Designing a minibinder against Cys-tRNA(Pro)/Cys-tRNA(Cys) deacylase

Target sequence: MARAKRPSGVATPAVAELLRLGVSHSTHSYEHDPAHPSYGLEAAEALGVDPSRVFKTLVVQADGELAFGIVPVPCRLDLKALASALGAKRCEMAPPELAERRTGYVTGGISPLGQRSRLRTVLDASALEHGTIHVSGGRRGFEVELAPADLVHALTAFVSVIARD

Starting binder, 85 residues: MAEEAFTPEDAASLAEVLIRHGERLLRLLRRARRGGFSADERRRLRRQIRVFRRIFARALRAGRRRGLPRRIRRALARILRRLRR

Predicted starting complex, target first:
């Protein structure tokens, strides 16, 4: 049994970046269950949020360079659409250990925010249909909620239709 | 409920994002009409256009109600009309 969530005084790099930029946001914590089959669906369930408003950050290699694709948790990433958005010939999912090493986060807690080196980022256009969305705050069981246009600005993200069913 | 939490500041930020990406989409559409796009590429572009048309229309309606500057509303409307072609 995990003890009560730690005080919010221990910021992740993601939250630290948002504070530094003056970006309005909320943070949400829940007790992560290692047996749950899906990190993103668990977040939606635990927080009582429509899964289409919870976004997962997926790490790809686009012509050998790392990049992020951010899509709703119930969706799959369309790798060809992402490659097109990045101007790359080909995209494939990055190996998990490479993704963790280069982002400094763990799988299931990868935030697009707080990166030491900025990765090219594409946000699925469906994000713009919502007043706020959730992304990982940089550890399992920790979410950040913010306006999608603010996320685009903070990441200098490109917006495209990159999610598929 | 959460979808209705747009503020006037959020509407302006959304409009800026949409104008930037809508102009890029129009450029891609013009290139596709000149040829050089595969059937797959054209299909993905049409899906992009369909989704963005919906989002632009929503943003324009919300912007009218929230007092978005007329210059910005005109830019959104112009892009939307061109995406509908």
């Amino acid at each position: 049994m995990a003890r009560a969530k730690r005080p919010s005084g221990v910021a992740t790099p993601a939250v630290a970046e948002l504070l530094r930029l003056g970006v309005s946001h909320s943070t949400h914590s829940y007790e992560h269950d290692p047996a749950h089959p899906s990190y993103g669906l668990e977040a939606a369930e635990a927080l009582g949020v429509d899964p289409s408003r919870v976004f997962k950050t997926l790490v790809v290699q686009a012509d050998g360079e790392l990049a992020f694709g951010i899509v709703p948790v119930p969706c799959r990433l369309d790798l060809k659409a992402l490659a097109s958005a990045l101007g790359a010939k080909r995209c494939e999912m990055a190996p998990p250990e490479l993704a963790e090493r280069r982002t400094g986060y763990v799988t299931g807690g990868i935030s697009p925010l707080g990166q030491r080196s900025r990765l090219r980022t594409v946000l699925d256009a469906s994000a713009l249909e919502h007043g706020t969305i959730h992304v990982s705050g940089g550890r399992r069981g920790f979410e950040v909620e913010l306006a999608p246009a603010d996320l685009v600005h903070a990441l200098t993200a490109f917006v495209s239709v990159i999610a598929r069913d | 409920m959460a979808e209705e939490a747009f503020t006037p500041e959020d509407a302006a930020s959304l409009a800026e994002v949409l104008i930037r990406h809508g102009e890029r989409l129009l450029r891609l559409l013009r290139r596709a009409r000149r040829g050089g796009f595969s059937a797959d590429e054209r299909r993905r572009l049409r899906r992009q256009i369909r989704v963005f048309r919906r989002i632009f229309a929503r943003a324009l309606r919300a912007g009218r109600r929230r007092g978005l500057p007329r210059r910005i509303r005109r830019a959104l409307a112009r892009i939307l009309r061109r995406l509908r072609r």

The site on the deacylase combines nonpolar residues (Ala125, Leu128, Ala149, Val152), a strand running through Val159, Ser160 and Val161, and charged residues including Lys80, Glu129 and Asp150. The binder meets it mainly with its first two helices. All structures and outcomes here are computed rather than measured, with each change judged by how a structure prediction rates the interface.

The first trial applies E3D/V51A to the starting design. Binder Glu3, in the N-terminal loop, grazes target Gly131, while Val51 in helix 2 rests against target Val161. The variant ranks far worse and is dropped. Asp3 has no lasting contact, Ala51 hardly reaches Val161, and binder Arg47 loses its hydrogen bond to the backbone of target Ala163. The likelier cause is the loss of valine's two methyl groups from a nonpolar contact.

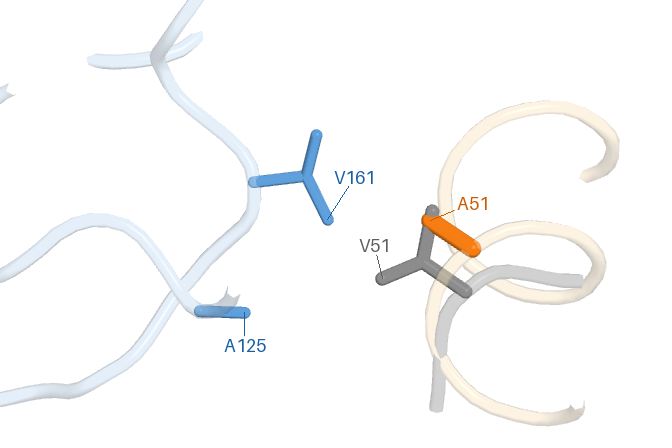
V51A beside target Ala125 and Val161, with the old side chain in gray, the new one in orange and target residues in blue. The close-ups each come from a single predicted structure, whose polar contacts are dashed; some don't hold up in repeat predictions, and the text doesn't count them.

S13T/L18E alters helix 1, where Ser13 lightly touches target Ala149 and Asp150, and Leu18 lies against target Leu128. The pair is predicted to destabilize the complex severely and is set aside. No reliable binding pose emerges. A carboxylate would be a poor neighbor for Leu128, although the threonine may also contribute.

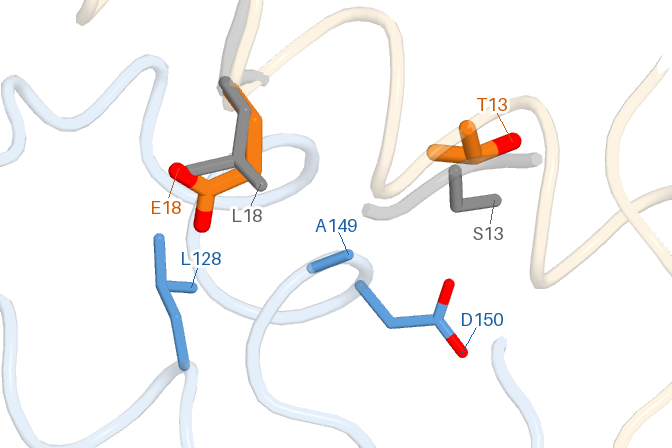
L18E and S13T, overlaid on the earlier design's pose, with target Leu128, Ala149 and Asp150.

A2G/L18V changes the same leucine along with binder Ala2, which has no stable contact with the target. This too ranks far below the start, which remains the current lead. The binder's placement is again uncertain. Valine is nonpolar but shorter and less suited to a helix, so greasiness alone may not suffice at position 18.

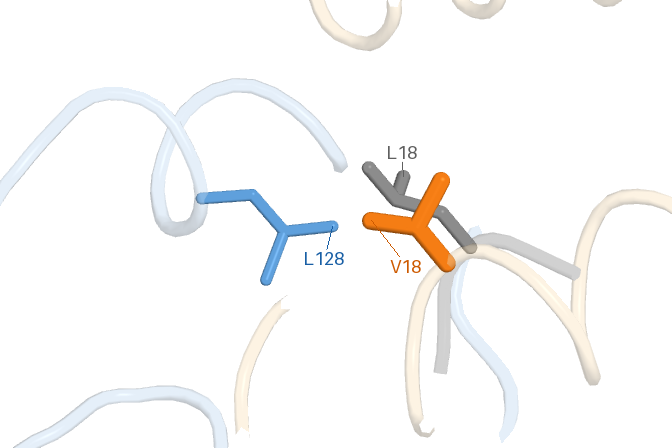
L18V with target Leu128.

In S13A/Q48E, the lightly engaged Ser13 changes together with Gln48 of helix 2, which hydrogen-bonds to target Ser160 and the Val161 backbone. The ranking is essentially unchanged, and neither substitution is kept. Ala13 brushes target Ala149, and Glu48 preserves both hydrogen bonds, suggesting that an acid can do the amide's job.

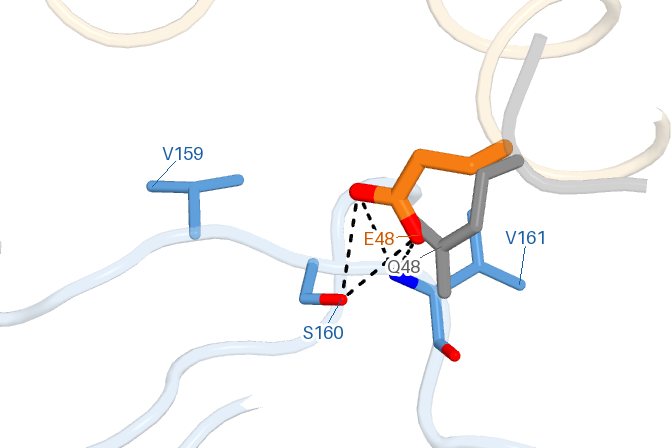
Q48E with target Val159, Ser160 and Val161.

D10N/Q48D revisits Gln48 and replaces Asp10 in helix 1, which sits near the like-charged target Asp150. The result ranks level with the current lead and is not adopted. Asp48 retains both bonds to the strand, while Asn10 skims target Gly131, Ala147 and Asp150. Removing the charge clash brings no evident gain in this pairing.

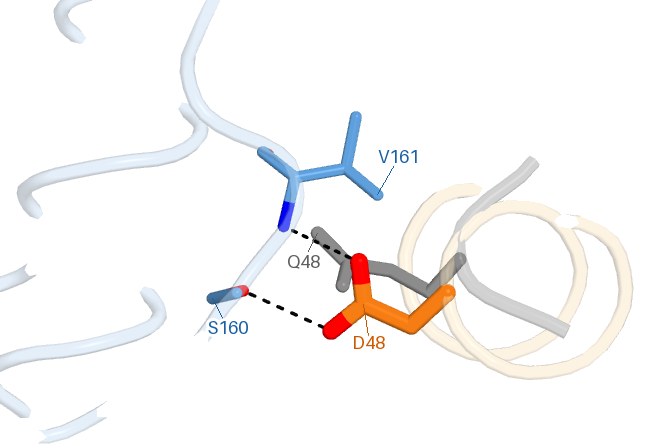
Q48D with target Ser160 and Val161.

D10H/A11L replaces that same aspartate and its helix 1 neighbor Ala11, which makes no persistent target contact. The pair is predicted to stabilize the complex and becomes the current lead. His10 settles against target Ala147, while Leu11 stays off the target. Binder Ile55 gains contact with target Leu128 as Leu18 loses its hold there. Histidine may help by both removing repulsion and adding surface, and leucine by favoring the helix, but their shares are unresolved.

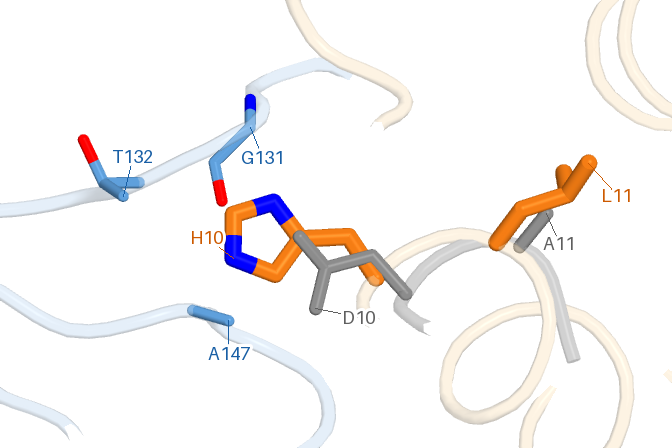
D10H and A11L with target Gly131, Thr132 and Ala147.

H21Q/Q48D changes two residues facing the target strand. In the current lead, His21 of helix 1 touches Val159 and hydrogen-bonds to its backbone, and Gln48 bonds to Ser160 and Val161. The variant ranks better, so both substitutions carry forward. Gln21 lies against Val159, Asp48 keeps the bonds, and binder Ser13 gains hydrogen bonds to target Asp150 and His153. Since Q48D gave no gain alongside D10N, the benefit may come from Gln21 or from the combination seating helix 1 differently.

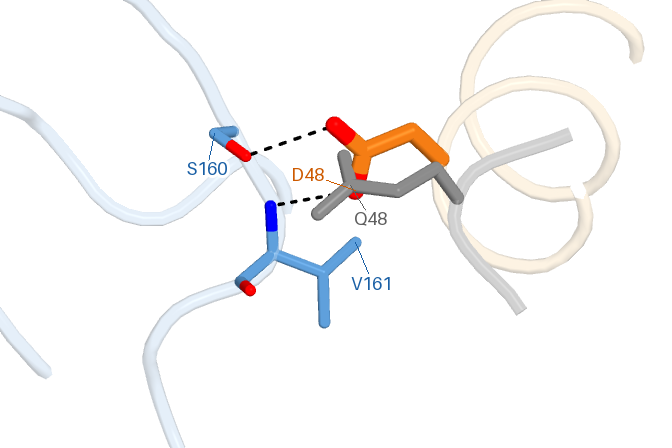
Q48D with target Ser160 and Val161.

L18I/R54Y involves Leu18, now only just in reach of target Leu128, and Arg54 of helix 2, which forms a salt bridge with target Glu129. A large destabilization is predicted, and the pair is discarded. The model finds no dependable pose. Tyrosine cannot replace the charge pairing, but this is also another setback involving Leu18. Given its faint target contact, that leucine might matter for the binder's own packing.

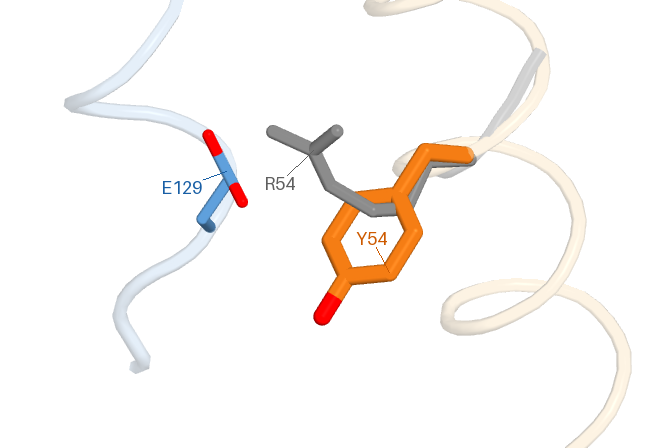
R54Y, overlaid on the earlier design's pose, with target Glu129.

A5Q/S13I replaces binder Ala5, which grazes target Gly131, and Ser13, with its bonds to target Asp150 and His153. It ranks worse and is not kept. Gln5 has no regular contact. Ile13 leans on target Ala149 and His153, while binder Val17 loses target Leu128, Ala149 and Val152. The bulkier side chain plausibly pushes helix 1 off that nonpolar patch.

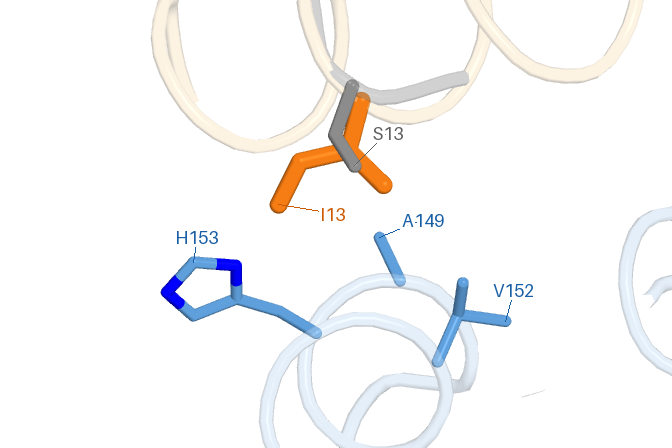
S13I with target Ala149, Val152 and His153, the old binder overlaid on the new pose.

S13E/V17K changes Ser13 again, along with Val17, which nestles among target Leu128, Ala149, Val152 and His153. The variant falls far behind the current lead, which stands. No trustworthy pose is obtained. Either charge could be responsible, since glutamate would approach target Asp150 and lysine would enter a largely nonpolar patch.

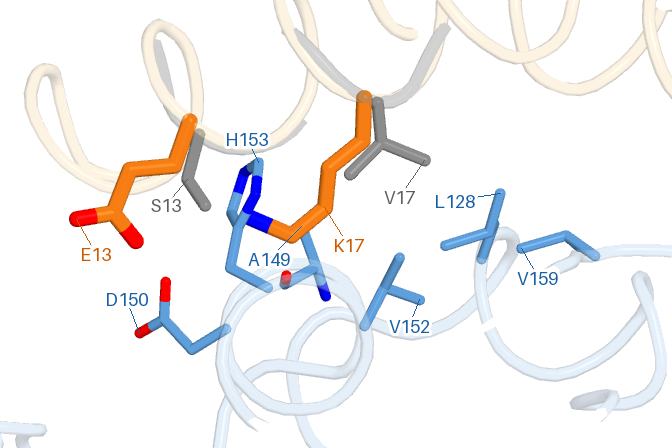
V17K and S13E, overlaid on the earlier design's pose, with target Leu128, Ala149, Asp150, Val152, His153 and Val159.

F6M/R44L pairs loop residue Phe6, by now without a stable target contact, with Arg44 of helix 2, which lies on target Ala81. The complex is predicted to be more stable, and this becomes the current lead. Met6 stays free, Leu44 keeps the Ala81 contact, and binder Asp40 gains a salt bridge with target Lys80. Leucine probably suits a spot beside an alanine and a lysine better than a positive charge does, though it is not tested alone.

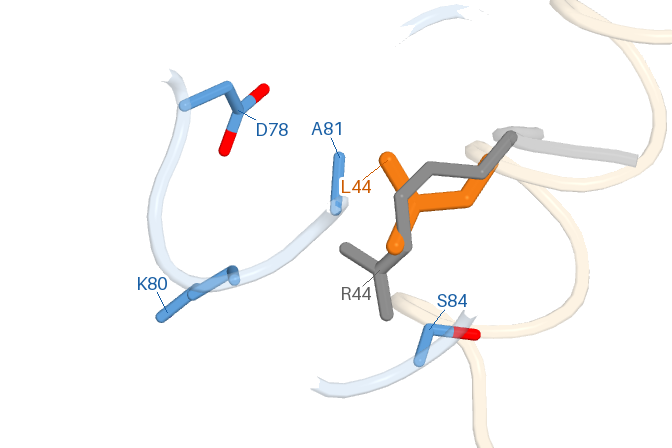
R44L with target Asp78, Lys80, Ala81 and Ser84.

M6T/D40V replaces the unengaged Met6 and the helix 2 aspartate paired with target Lys80. The ranking barely moves, and the current lead stays. Neither new residue holds a target contact, so that salt bridge appears dispensable.

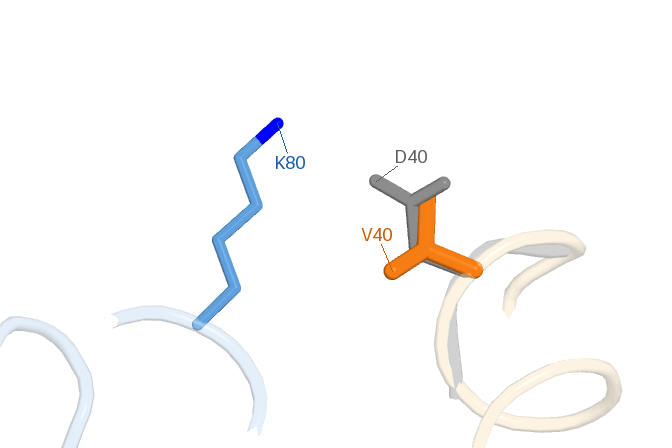
D40V with target Lys80.

E4D/A5H changes two binder loop residues that have no lasting target contact. The predicted effect is neutral, and the pair is not retained. Both replacements also stay clear, consistent with a loop that contributes little.

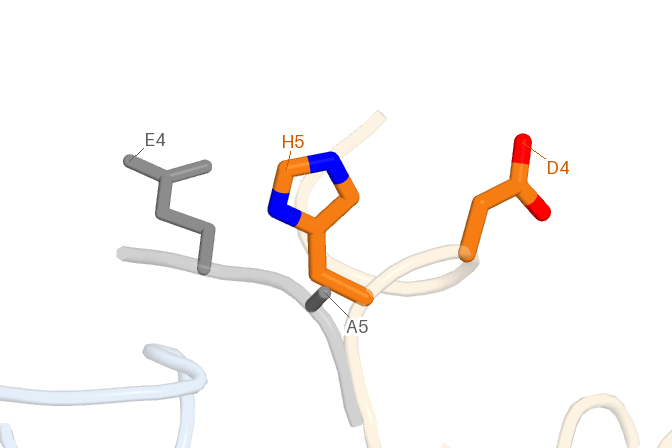
E4D and A5H, the old binder overlaid on the new pose, with no target residue near enough to draw.

Q21G/F52W alters Gln21, here hydrogen-bonded to the target Val159 backbone, and Phe52 of helix 2, which covers target Ala125, Leu128 and Val159. It ranks about the same and is left behind. Gly21 loses the contact, while Trp52 covers the same residues as phenylalanine. Either both changes are tolerated or the larger ring offsets the lost bond.

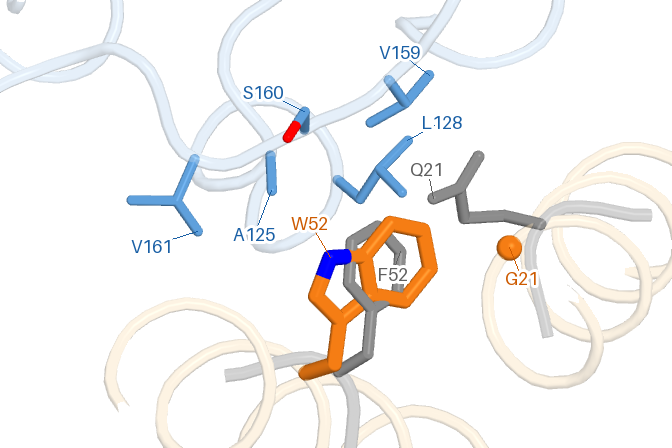
F52W and Q21G with target Ala125, Leu128, Val159, Ser160 and Val161.

H10Q/A39E replaces His10, resting on target Ala147, and Ala39, a helix 2 residue without a steady partner on the target. Predicted stability holds level, so the current lead is unchanged. Gln10 only brushes target Gly131, Thr132 and Ala147, and Glu39 remains unengaged. The histidine ring therefore seems inessential.

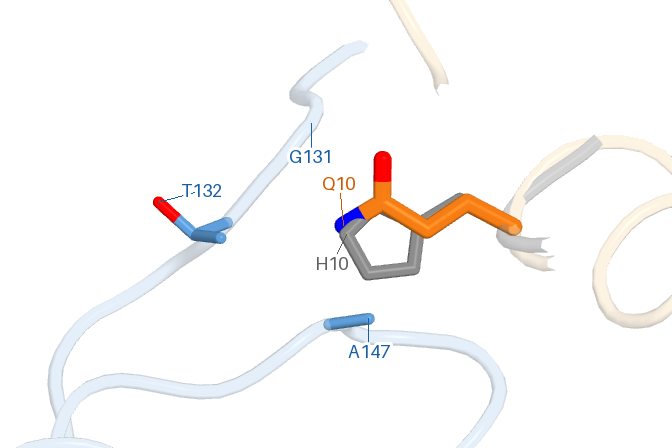
H10Q with target Gly131, Thr132 and Ala147.

E3D/M6R changes binder Glu3 and Met6, neither of which holds onto the target. The variant ties with the current lead and is not taken forward. Arg6 hydrogen-bonds to the backbone of target Leu128 and His130, perhaps too exposed a contact to pay off. Asp3 stays free, and its apparent harmlessness supports blaming V51A in the first trial.

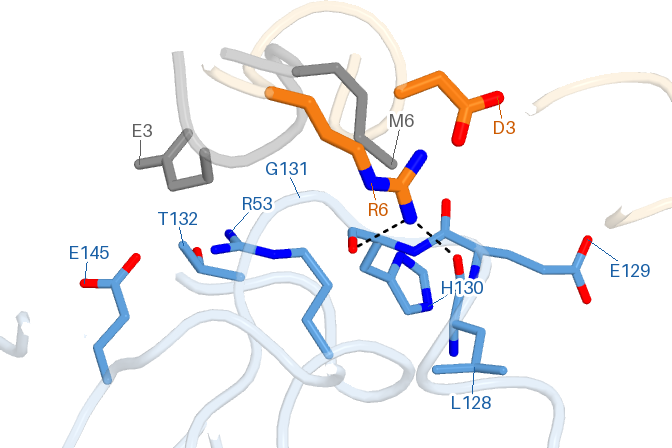
M6R and E3D with nearby target residues, including Leu128, Glu129, His130 and Gly131.

E4N/D48S combines the unengaged binder Glu4 with Asp48, bonded to target Ser160 and the Val161 backbone. The pair is predicted to destabilize the complex and is rejected. Asn4 remains free, Ser48 scarcely reaches Val161, and binder Gln21, Arg47 and Phe52 also lose contacts with the strand. Serine is probably too short to form the bonds that glutamine, glutamate and aspartate all make.

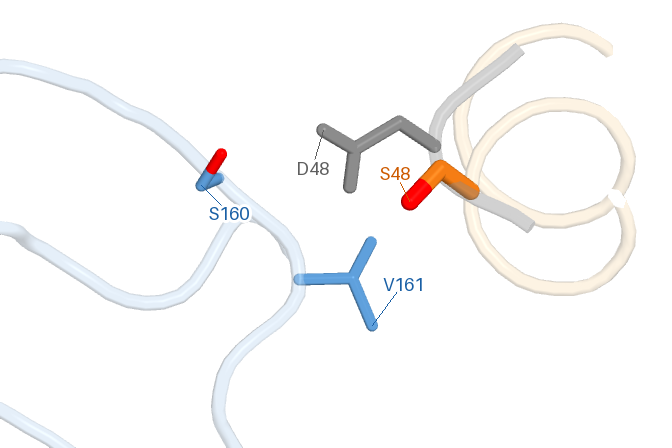
D48S with target Ser160 and Val161.

The best design carries F6M/D10H/A11L/H21Q/R44L/Q48D. It ranks far better than the start, and its interface is predicted with confidence.

Final sequence: MAEEAMTPEHLASLAEVLIRQGERLLRLLRRARRGGFSADERRLLRRDIRVFRRIFARALRAGRRRGLPRRIRRALARILRRLRR

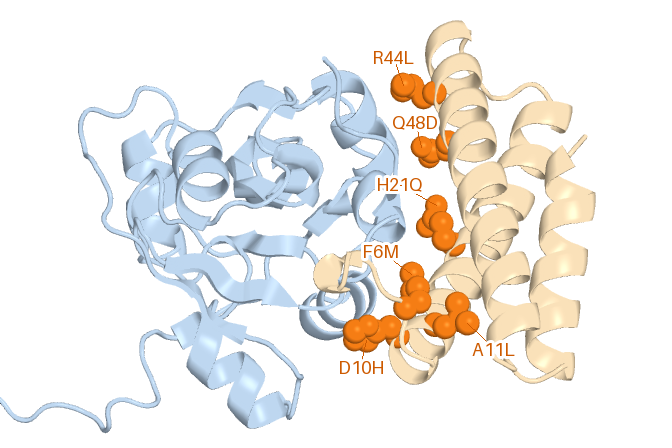
The final complex, with the target in pale blue, the binder in pale orange and side chains that differ from the start as orange spheres.

The predictions favor a nonpolar center, with binder Leu14, Val17, Phe52 and Ile55 gathered around target Leu128, and Val51 against target Val161. Position 52 appears to accept either phenylalanine or tryptophan. Position 48 needs an amide or acid that reaches target Ser160 and the Val161 backbone. Binder Leu18 is best left alone, as is Arg54, which joins Arg58 in pairing with target Glu129.

Around that center, the better-ranked designs have histidine or glutamine at binder position 10, a small serine at 13 near target Asp150, and leucine at 44 near target Ala81. The N-terminal loop and Asp40 look comparatively free to vary. The changes to avoid are bulk or charge at 13, charge at 17, alanine at 51 and serine at 48. All of these preferences are inferred from paired substitutions.